# Fitting a nanobody to a YwqK family antitoxin

A tryptophan lies on a strand of this bacterial YwqK family antitoxin, amid other aromatic rings and with arginines close by. That mix of oily surface and charge was the site for the nanobody followed here. All the structures and binding outcomes below were computed predictions, not measurements.

Target sequence: MGAEEFGGDGVHVERHRDGSVRARGPVLDGKPEGYWEWFRLDGTKLRSGHFTDGEPVGEWATYDRQGRLYKTTQR

Starting nanobody: EVQLVESGGGLVQPGGSLRLSCAASRFDFSLYNMYWVRQAPGKGLEWVSEINLLLGITKYPDSVKGRFTISRDNAKNTLYLQMNSLRPEDTAVYYCAANDILYKRTSPLDFQYRGQGTLVTVSS

The two are predicted to dock like this:
Amino acid sequence: MGAEEFGGDGVHVERHRDGSVRARGPVLDGKPEGYWEWFRLDGTKLRSGHFTDGEPVGEWATYDRQGRLYKTTQR
Amino acid sequence: EVQLVESGGGLVQPGGSLRLSCAASRFDFSLYNMYWVRQAPGKGLEWVSEINLLLGITKYPDSVKGRFTISRDNAKNTLYLQMNSLRPEDTAVYYCAANDILYKRTSPLDFQYRGQGTLVTVSS
Repeated sequence: MGAEEFGGDGVHVERHRDGSVRARGPVLDGKPEGYWEWFRLDGTKLRSGHFTDGEPVGEWATYDRQGRLYKTTQR
Repeated sequence: EVQLVESGGGLVQPGGSLRLSCAASRFDFSLYNMYWVRQAPGKGLEWVSEINLLLGITKYPDSVKGRFTISRDNAKNTLYLQMNSLRPEDTAVYYCAANDILYKRTSPLDFQYRGQGTLVTVSS
């Protein structure tokens, strides 16, 4: 399993098995916080958005394999 | 369409162990919270386990805590449930389920996707 070893507060990076970034973003009090990004195995951006207190908030973006905005979701 | 296919069910004696697998396809597994739920004969659905898409957080009800372990392998799009110290009351059809983090649940058993299930029978 590819979870990163940041404990508590700070920037967290999760990786695919090949070592490339799967997801990254801040952690506050053991929960996702602030701006988070997800990436595919090929390095293209898949999704981004914000958390507050561990919950998705605001506008979230999903991107196609060419890096273009594909869909937005309001939370 | 998203597909979830459970396997690994069967007949096992009380005190035995069994590992269930759930193969997921046609979606990016890394964007989903994953769950196991079960339905015993003549009963409603019961939540059994949850694993968060981030930070490796897992949750269990008291009825299985300490005996069952949920895990996921995002590279293989596979969810697992290791069941130890099985009891007759664990007899049920076990379902794997998934919610995108952006899915707005209306109840604790509201799942965006659920598989067809695998039968576990715990009997002497």

Residues are numbered sequentially along each chain, not by an antibody scheme. The binder's mutated positions lay in its three binding loops: 28 to 33 in CDR1, 52 to 57 in CDR2 and 100 to 104 in CDR3. Each trial began from the parent sequence, the best design up to that point, and only improvements were carried forward.

## Trial 1: leucine 102 to arginine, tyrosine 103 to leucine

In CDR3, Leu102 nestled among the target's Arg47, Pro56, Trp60 and Thr73, while Tyr103 grazed target Arg75. The prediction was a large regression from the parent sequence. The variant could not be placed reliably, perhaps because the new arginine was repelled by target Arg47.

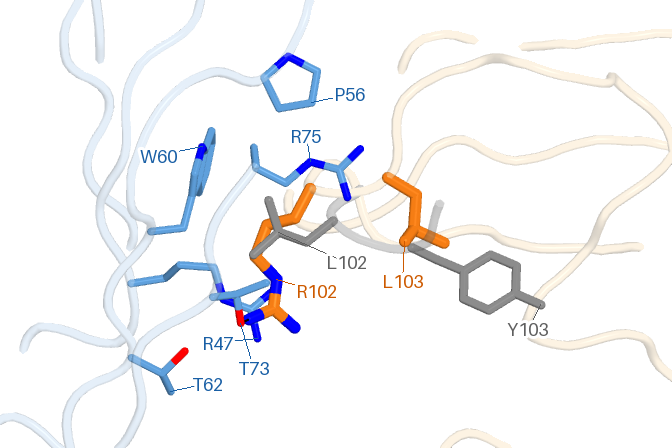
Leucine 102 to arginine and tyrosine 103 to leucine, with old side chains gray, new ones orange, and target residues including Arg47, Trp60 and Arg75 blue. These views use one predicted model apiece and draw its polar contacts as dashes; the text counts only contacts that most of the models share.

## Trial 2: aspartate 100 to isoleucine, tyrosine 103 to arginine

The binder's Asp100 formed a salt bridge with target Arg47, and its Tyr103 lay at the edge of target Arg75. After these mutations, the binder was predicted to bind far more loosely. No dependable pose emerged. Losing a negative charge and adding a positive one probably suited those arginines poorly.

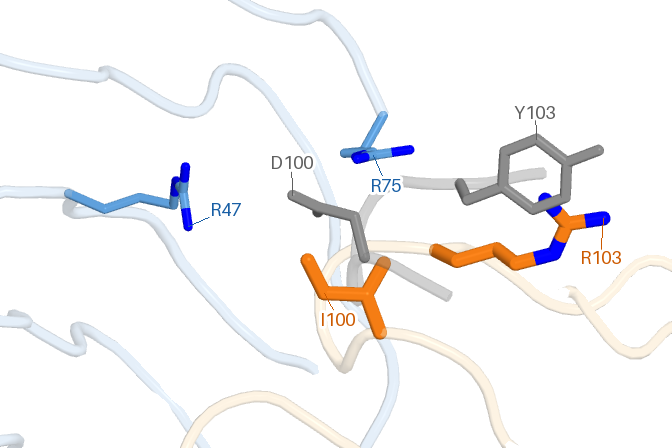
Aspartate 100 to isoleucine and tyrosine 103 to arginine, beside target Arg47 and Arg75.

## Trial 3: isoleucine 101 to tyrosine, leucine 102 to glutamate

The binder's Ile101 rested against target Trp38 and Trp60, sharing the latter with its neighbor Leu102. Predicted binding went down sharply. The variant's placement was uncertain, but a bulky ring and a charge may have been poor substitutes for two compact, oily side chains.

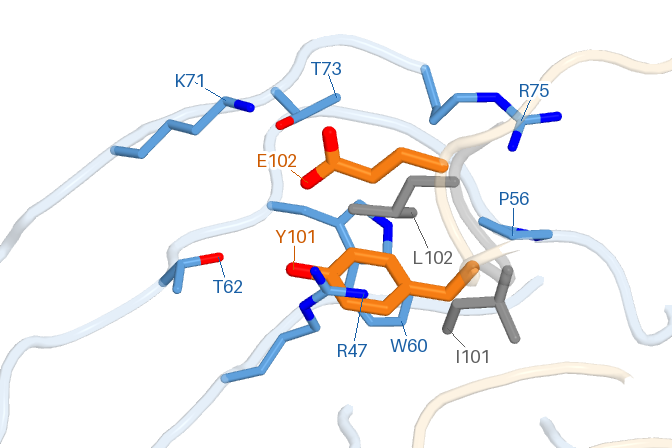
Isoleucine 101 to tyrosine and leucine 102 to glutamate, overlaid on the earlier pose near target Arg47 and Trp60.

## Trial 4: serine 30 to methionine, asparagine 52 to methionine

Ser30 in CDR1 touched target Arg22 and made a backbone hydrogen bond to it, while Asn52 in CDR2 had no lasting contact. Here the mutations raised predicted binding, and both entered the parent sequence.

Met30 reached across the target's His16, Arg22 and Leu46 and made a backbone hydrogen bond to Trp38, while Met52 found no steady partner. The longer reach may have helped, but neither mutation was tested alone.

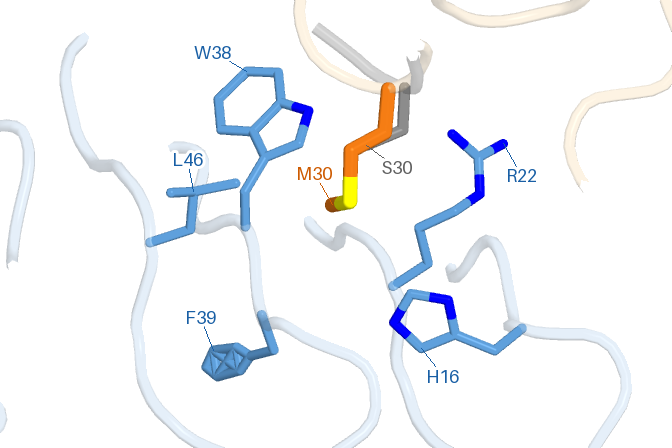
Serine 30 to methionine, with target His16, Arg22, Trp38 and Leu46.

## Trial 5: glycine 56 to valine, aspartate 100 to asparagine

The binder's Gly56 had no regular partner, whereas its Asp100 paired with target Arg47. The modelled result was a large step back from the parent sequence.

Neutral Asn100 only brushed that arginine. Val56 gained no contact, and the leucines preceding it let go of target Phe51 and Pro32. Either the missing salt bridge or a strained CDR2 could have been responsible.

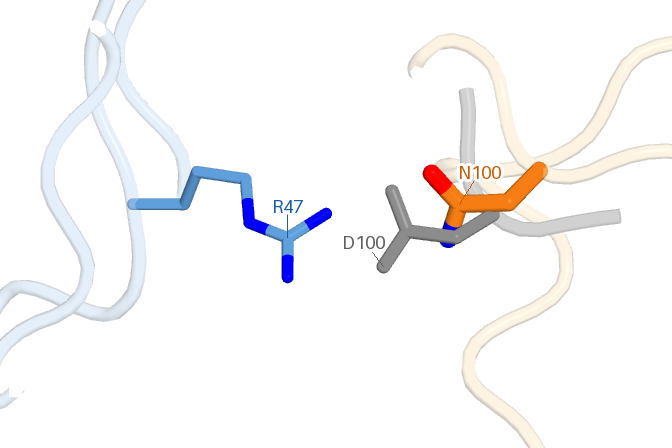
Aspartate 100 to asparagine, beside target Arg47.

## Trial 6: leucine 31 to aspartate, leucine 54 to lysine

The binder's Leu31 leaned on target Leu46 and Arg47, and its Leu54 sat among target Pro32, Trp36, Trp38 and Phe51. After both became charged, binding was expected to be much looser.

Asp31 formed a salt bridge with target Arg22 and a hydrogen bond to Trp38, but Lys54 left the aromatic cluster for target Glu14. The polar gains apparently could not repay the lost hydrophobic packing.

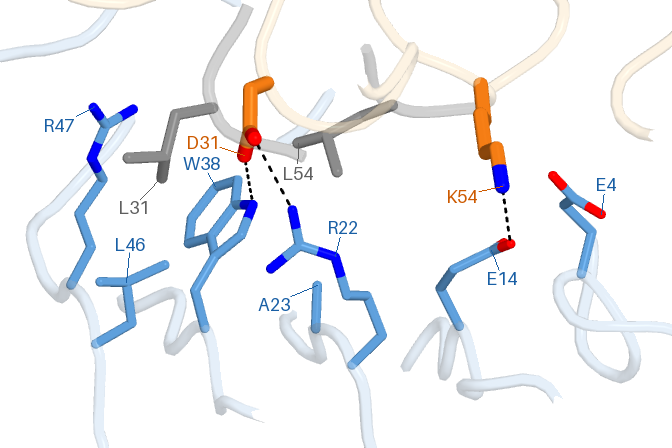
Leucine 31 to aspartate and leucine 54 to lysine, with target Glu14, Arg22 and Trp38.

## Trial 7: aspartate 28 to methionine, leucine 102 to glutamine

The binder's Asp28 skimmed target Leu46, and its Leu102 covered the patch around target Trp60. Computed binding went down.

Met28 met target Trp38 and Leu46, while Gln102 hydrogen-bonded to target Thr62, Thr73 and nearby backbone. However, the pose shifted and the binder's Leu53 and Leu54 came off target Trp38, which may have outweighed the new bonds.

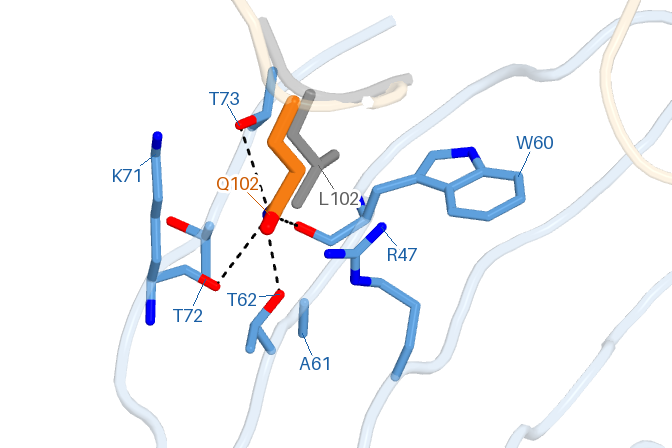
Leucine 102 to glutamine near target Trp60, Thr62 and Thr73, with the old binder overlaid on the new pose.

## Trial 8: leucine 31 to tryptophan, leucine 102 to glutamine

Both binder leucines touched target Arg47, with Leu31 also reaching target Leu46. Here the pair lowered predicted binding. Trp31 kept the same partners, but Gln102 lost target Arg47 and Pro56, suggesting again that a polar side chain fitted this patch less well.

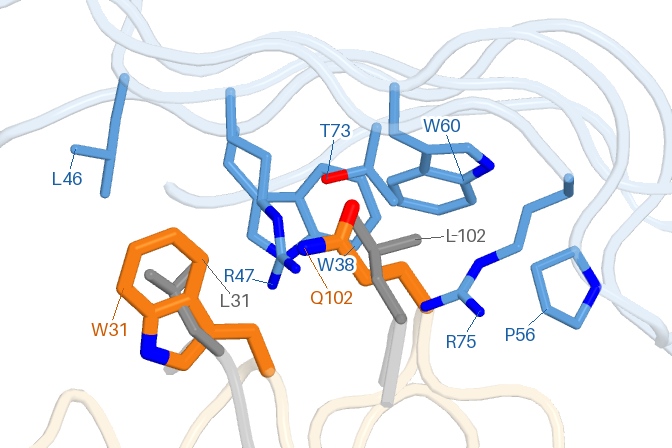
Leucine 31 to tryptophan and leucine 102 to glutamine, with target Leu46, Arg47 and Trp60.

## Trial 9: methionine 30 to aspartate, asparagine 33 to aspartate

In CDR1, Met30 spanned target His16, Arg22 and Leu46, while Asn33 had no stable contact. The prediction was essentially no change from the parent sequence. Asp30 touched only target Arg22 and Asp33 stayed unengaged, so methionine's wider reach seemed dispensable, at least with acids present.

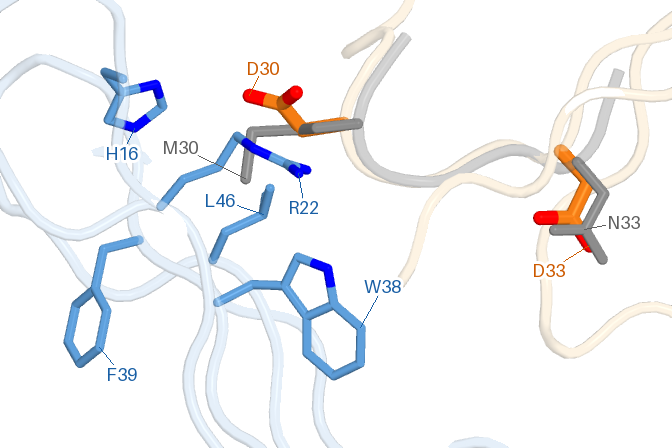
Methionine 30 and asparagine 33 to aspartate, near target His16, Arg22 and Leu46.

## Trial 10: aspartate 28 to valine, methionine 30 to isoleucine

The binder's Asp28 and Met30 both met target Leu46, the former only faintly. After these mutations, the binder was predicted to bind about as before. Both new residues lay against that leucine, and Ile30 preserved the backbone bond to target Trp38. This edge of the interface appeared tolerant.

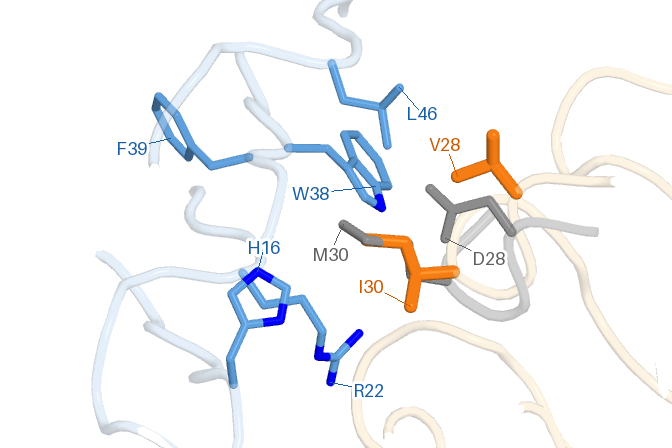
Aspartate 28 to valine and methionine 30 to isoleucine, with target Arg22, Trp38 and Leu46.

## Trial 11: leucine 55 to tyrosine, aspartate 100 to tryptophan

The binder's Leu55 tucked among target His12, Val27, Lys31 and Pro32, and its Asp100 held target Arg47. Modelled binding went down steeply.

Tyr55 kept no steady contact, and Trp100 rested on target Arg47 and Thr73 without a salt bridge. The larger rings probably disrupted two anchors at once.

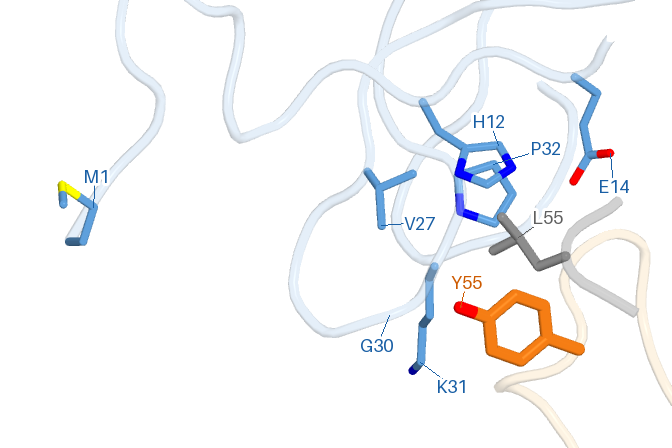
Leucine 55 to tyrosine, with target His12, Val27, Lys31 and Pro32.

## Trial 12: isoleucine 57 to asparagine, lysine 104 to tyrosine

The binder's Ile57 and Lys104 made glancing contact with target Gly30 and Arg75, respectively. Here the mutations lowered computed binding. Their replacements were just as peripheral, so the contacts did not explain the loss.

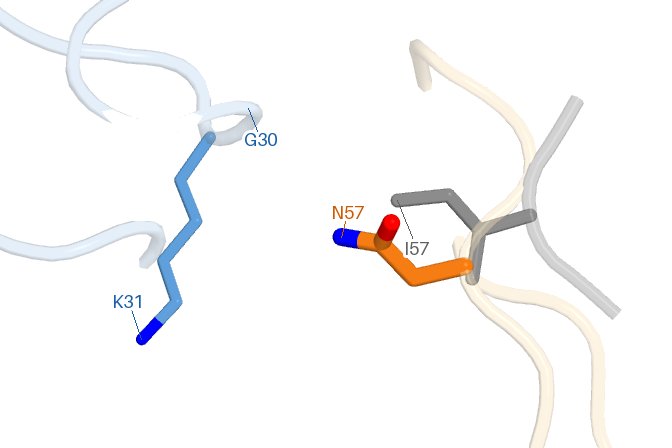
Isoleucine 57 to asparagine, beside target Gly30 and Lys31.

## Trial 13: glycine 56 to histidine, leucine 102 to tyrosine

The binder's Gly56 was unengaged, while its Leu102 sat by target Pro56 and Trp60. The prediction was a regression from the parent sequence.

His56 found no partner, Tyr102 traded target Pro56 for Arg75, and binder Leu53 slipped off target Trp38. The tyrosine may have been too large to sit as leucine had.

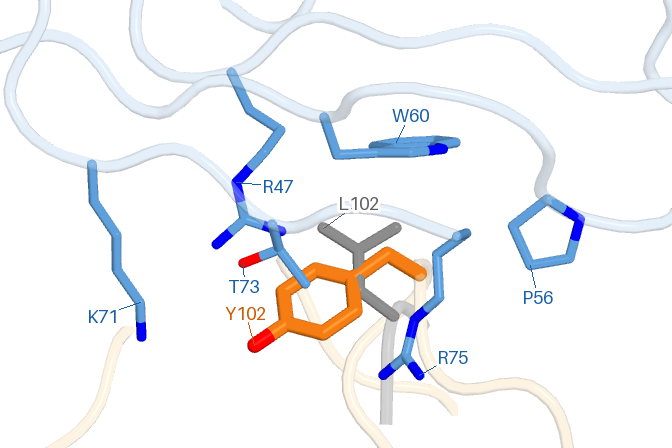
Leucine 102 to tyrosine, with target Pro56, Trp60 and Arg75.

## Trial 14: leucine 102 to tyrosine, lysine 104 to glutamate

In CDR3, Leu102 occupied the patch between target Arg47 and Trp60, and Lys104 brushed target Arg75. After these mutations, the binder was expected to bind more loosely.

Tyr102 retained only a faint touch on target Arg47, again suggesting a poor fit. Glu104 merely grazed target Arg75 despite its complementary charge.

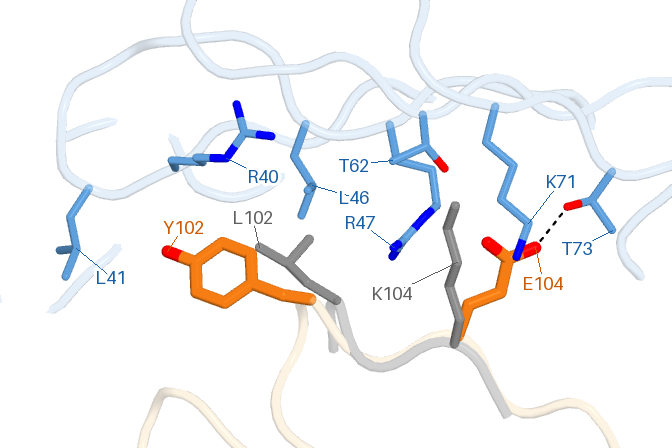
Leucine 102 to tyrosine and lysine 104 to glutamate near target Arg47 and Thr73, with the old binder overlaid on the new pose.

## Trial 15: leucine 53 to proline

Leu53 in CDR2 lay against target Trp38. With this single mutation, predicted binding went up, and proline joined the parent sequence.

Pro53 itself had no steady contact. Elsewhere, binder Ile57 met target Lys31, and binder Ala75 and Lys104 gained hydrogen bonds to target Arg17 and Gln74. Proline restricts the backbone and may have held the loop in a favorable shape.

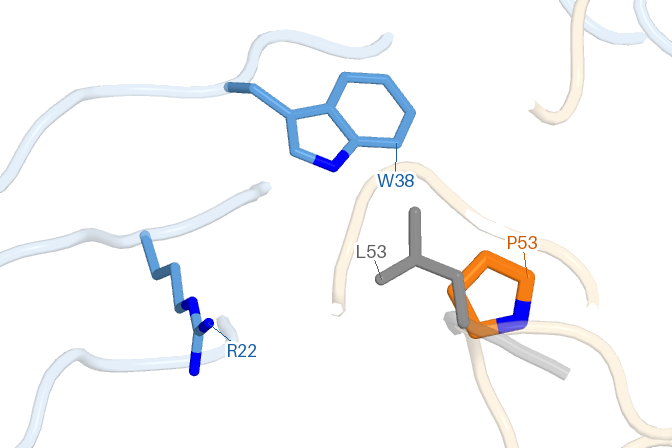
Leucine 53 to proline, near target Arg22 and Trp38.

## Trial 16: leucine 54 to isoleucine, leucine 102 to isoleucine

These binder leucines occupied the two hydrophobic patches, around target Trp36 and Trp60 respectively. Here the mutations raised modelled binding, and both were carried forward.

Ile54 kept leucine's partners and added target Glu14. Ile102 kept its packing too, with a backbone hydrogen bond to target Arg75, and binder Pro53 gained one to target Arg22. Branching nearer the backbone may have refined the fit at either site.

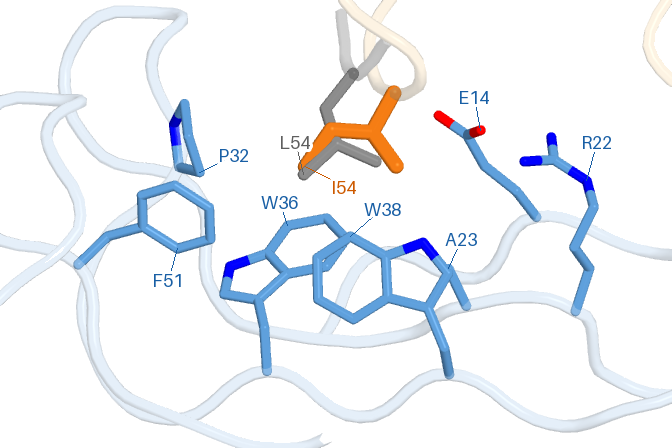
Leucine 54 to isoleucine, with target Glu14, Trp36, Trp38 and Phe51.

## Trial 17: isoleucine 54 to threonine, isoleucine 102 to leucine

The binder's Ile54 sat in the aromatic cluster, and its Ile102 against target Trp60. The computed result fell short of the parent sequence.

Thr54 hydrogen-bonded to target Glu14 but lost Pro32, Trp38 and Phe51. Leu102 reproduced isoleucine's contacts, backbone bond included, so the smaller, polar threonine seemed the likelier cause, though it was not tested alone.

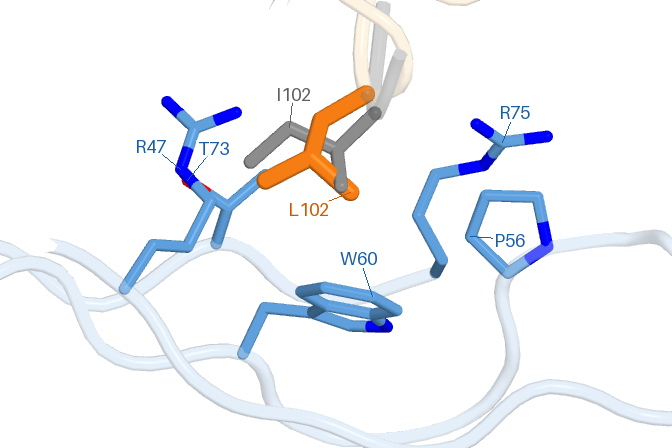
Isoleucine 102 to leucine, with target Arg47, Trp60 and Arg75.

## Trial 18: methionine 30 to aspartate, proline 53 to alanine

The binder's Met30 touched target His16, Arg22 and Trp38, and its Pro53 made a backbone bond to that arginine. Predicted binding stayed roughly put, so the parent sequence stood. Asp30 and Ala53 preserved the backbone bonds to target Trp38 and Arg22, which may have mattered more than the side chains.

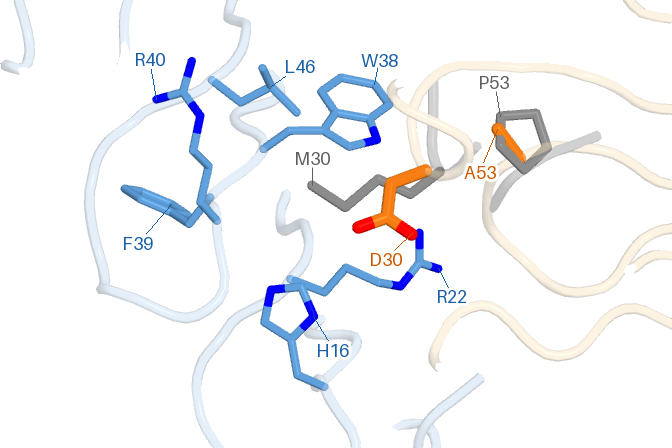
Methionine 30 to aspartate and proline 53 to alanine, with target His16, Arg22 and Trp38.

## The resulting design

The best design came from trial 16 and carried Met30, Met52, Pro53, Ile54 and Ile102. It was predicted to bind far better than the starting nanobody, with a confidently modelled interface.

Final sequence: EVQLVESGGGLVQPGGSLRLSCAASRFDFMLYNMYWVRQAPGKGLEWVSEIMPILGITKYPDSVKGRFTISRDNAKNTLYLQMNSLRPEDTAVYYCAANDIIYKRTSPLDFQYRGQGTLVTVSS

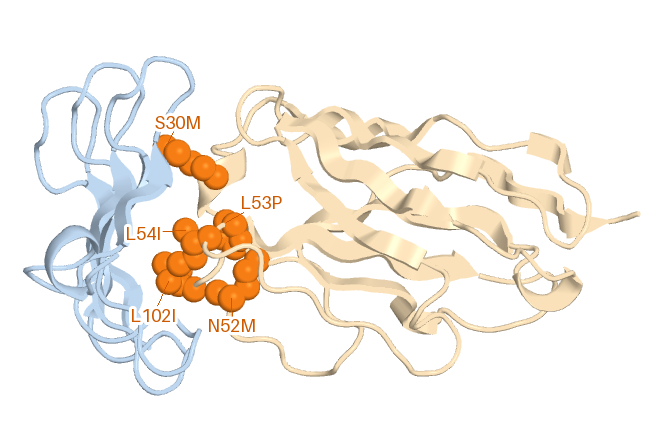
The final complex, with the target pale blue, the binder pale orange and side chains that differ from the start as orange spheres.

## What this target wants

The predictions favored medium-sized aliphatic side chains on the target's hydrophobic patches. In CDR2, that meant Ile54 against target Trp36, Trp38 and Phe51, and Leu55 beside target Val27 and Pro32. In CDR3, it meant Ile101 and isoleucine or leucine at 102 around target Trp60. Target Arg47 was met by the binder's Leu31 and by a salt bridge from its Asp100. Every variant lacking that aspartate fared far worse, although each carried a second mutation.

Binder positions 30 and 53 contributed backbone hydrogen bonds and allowed more variety, with proline preferred over leucine at 53. The predictions argued against charged or polar residues at 54 and 102, and against bulky rings at 55, 101 and 102, again on evidence from paired mutations. New polar bonds did not appear to compensate for lost hydrophobic packing.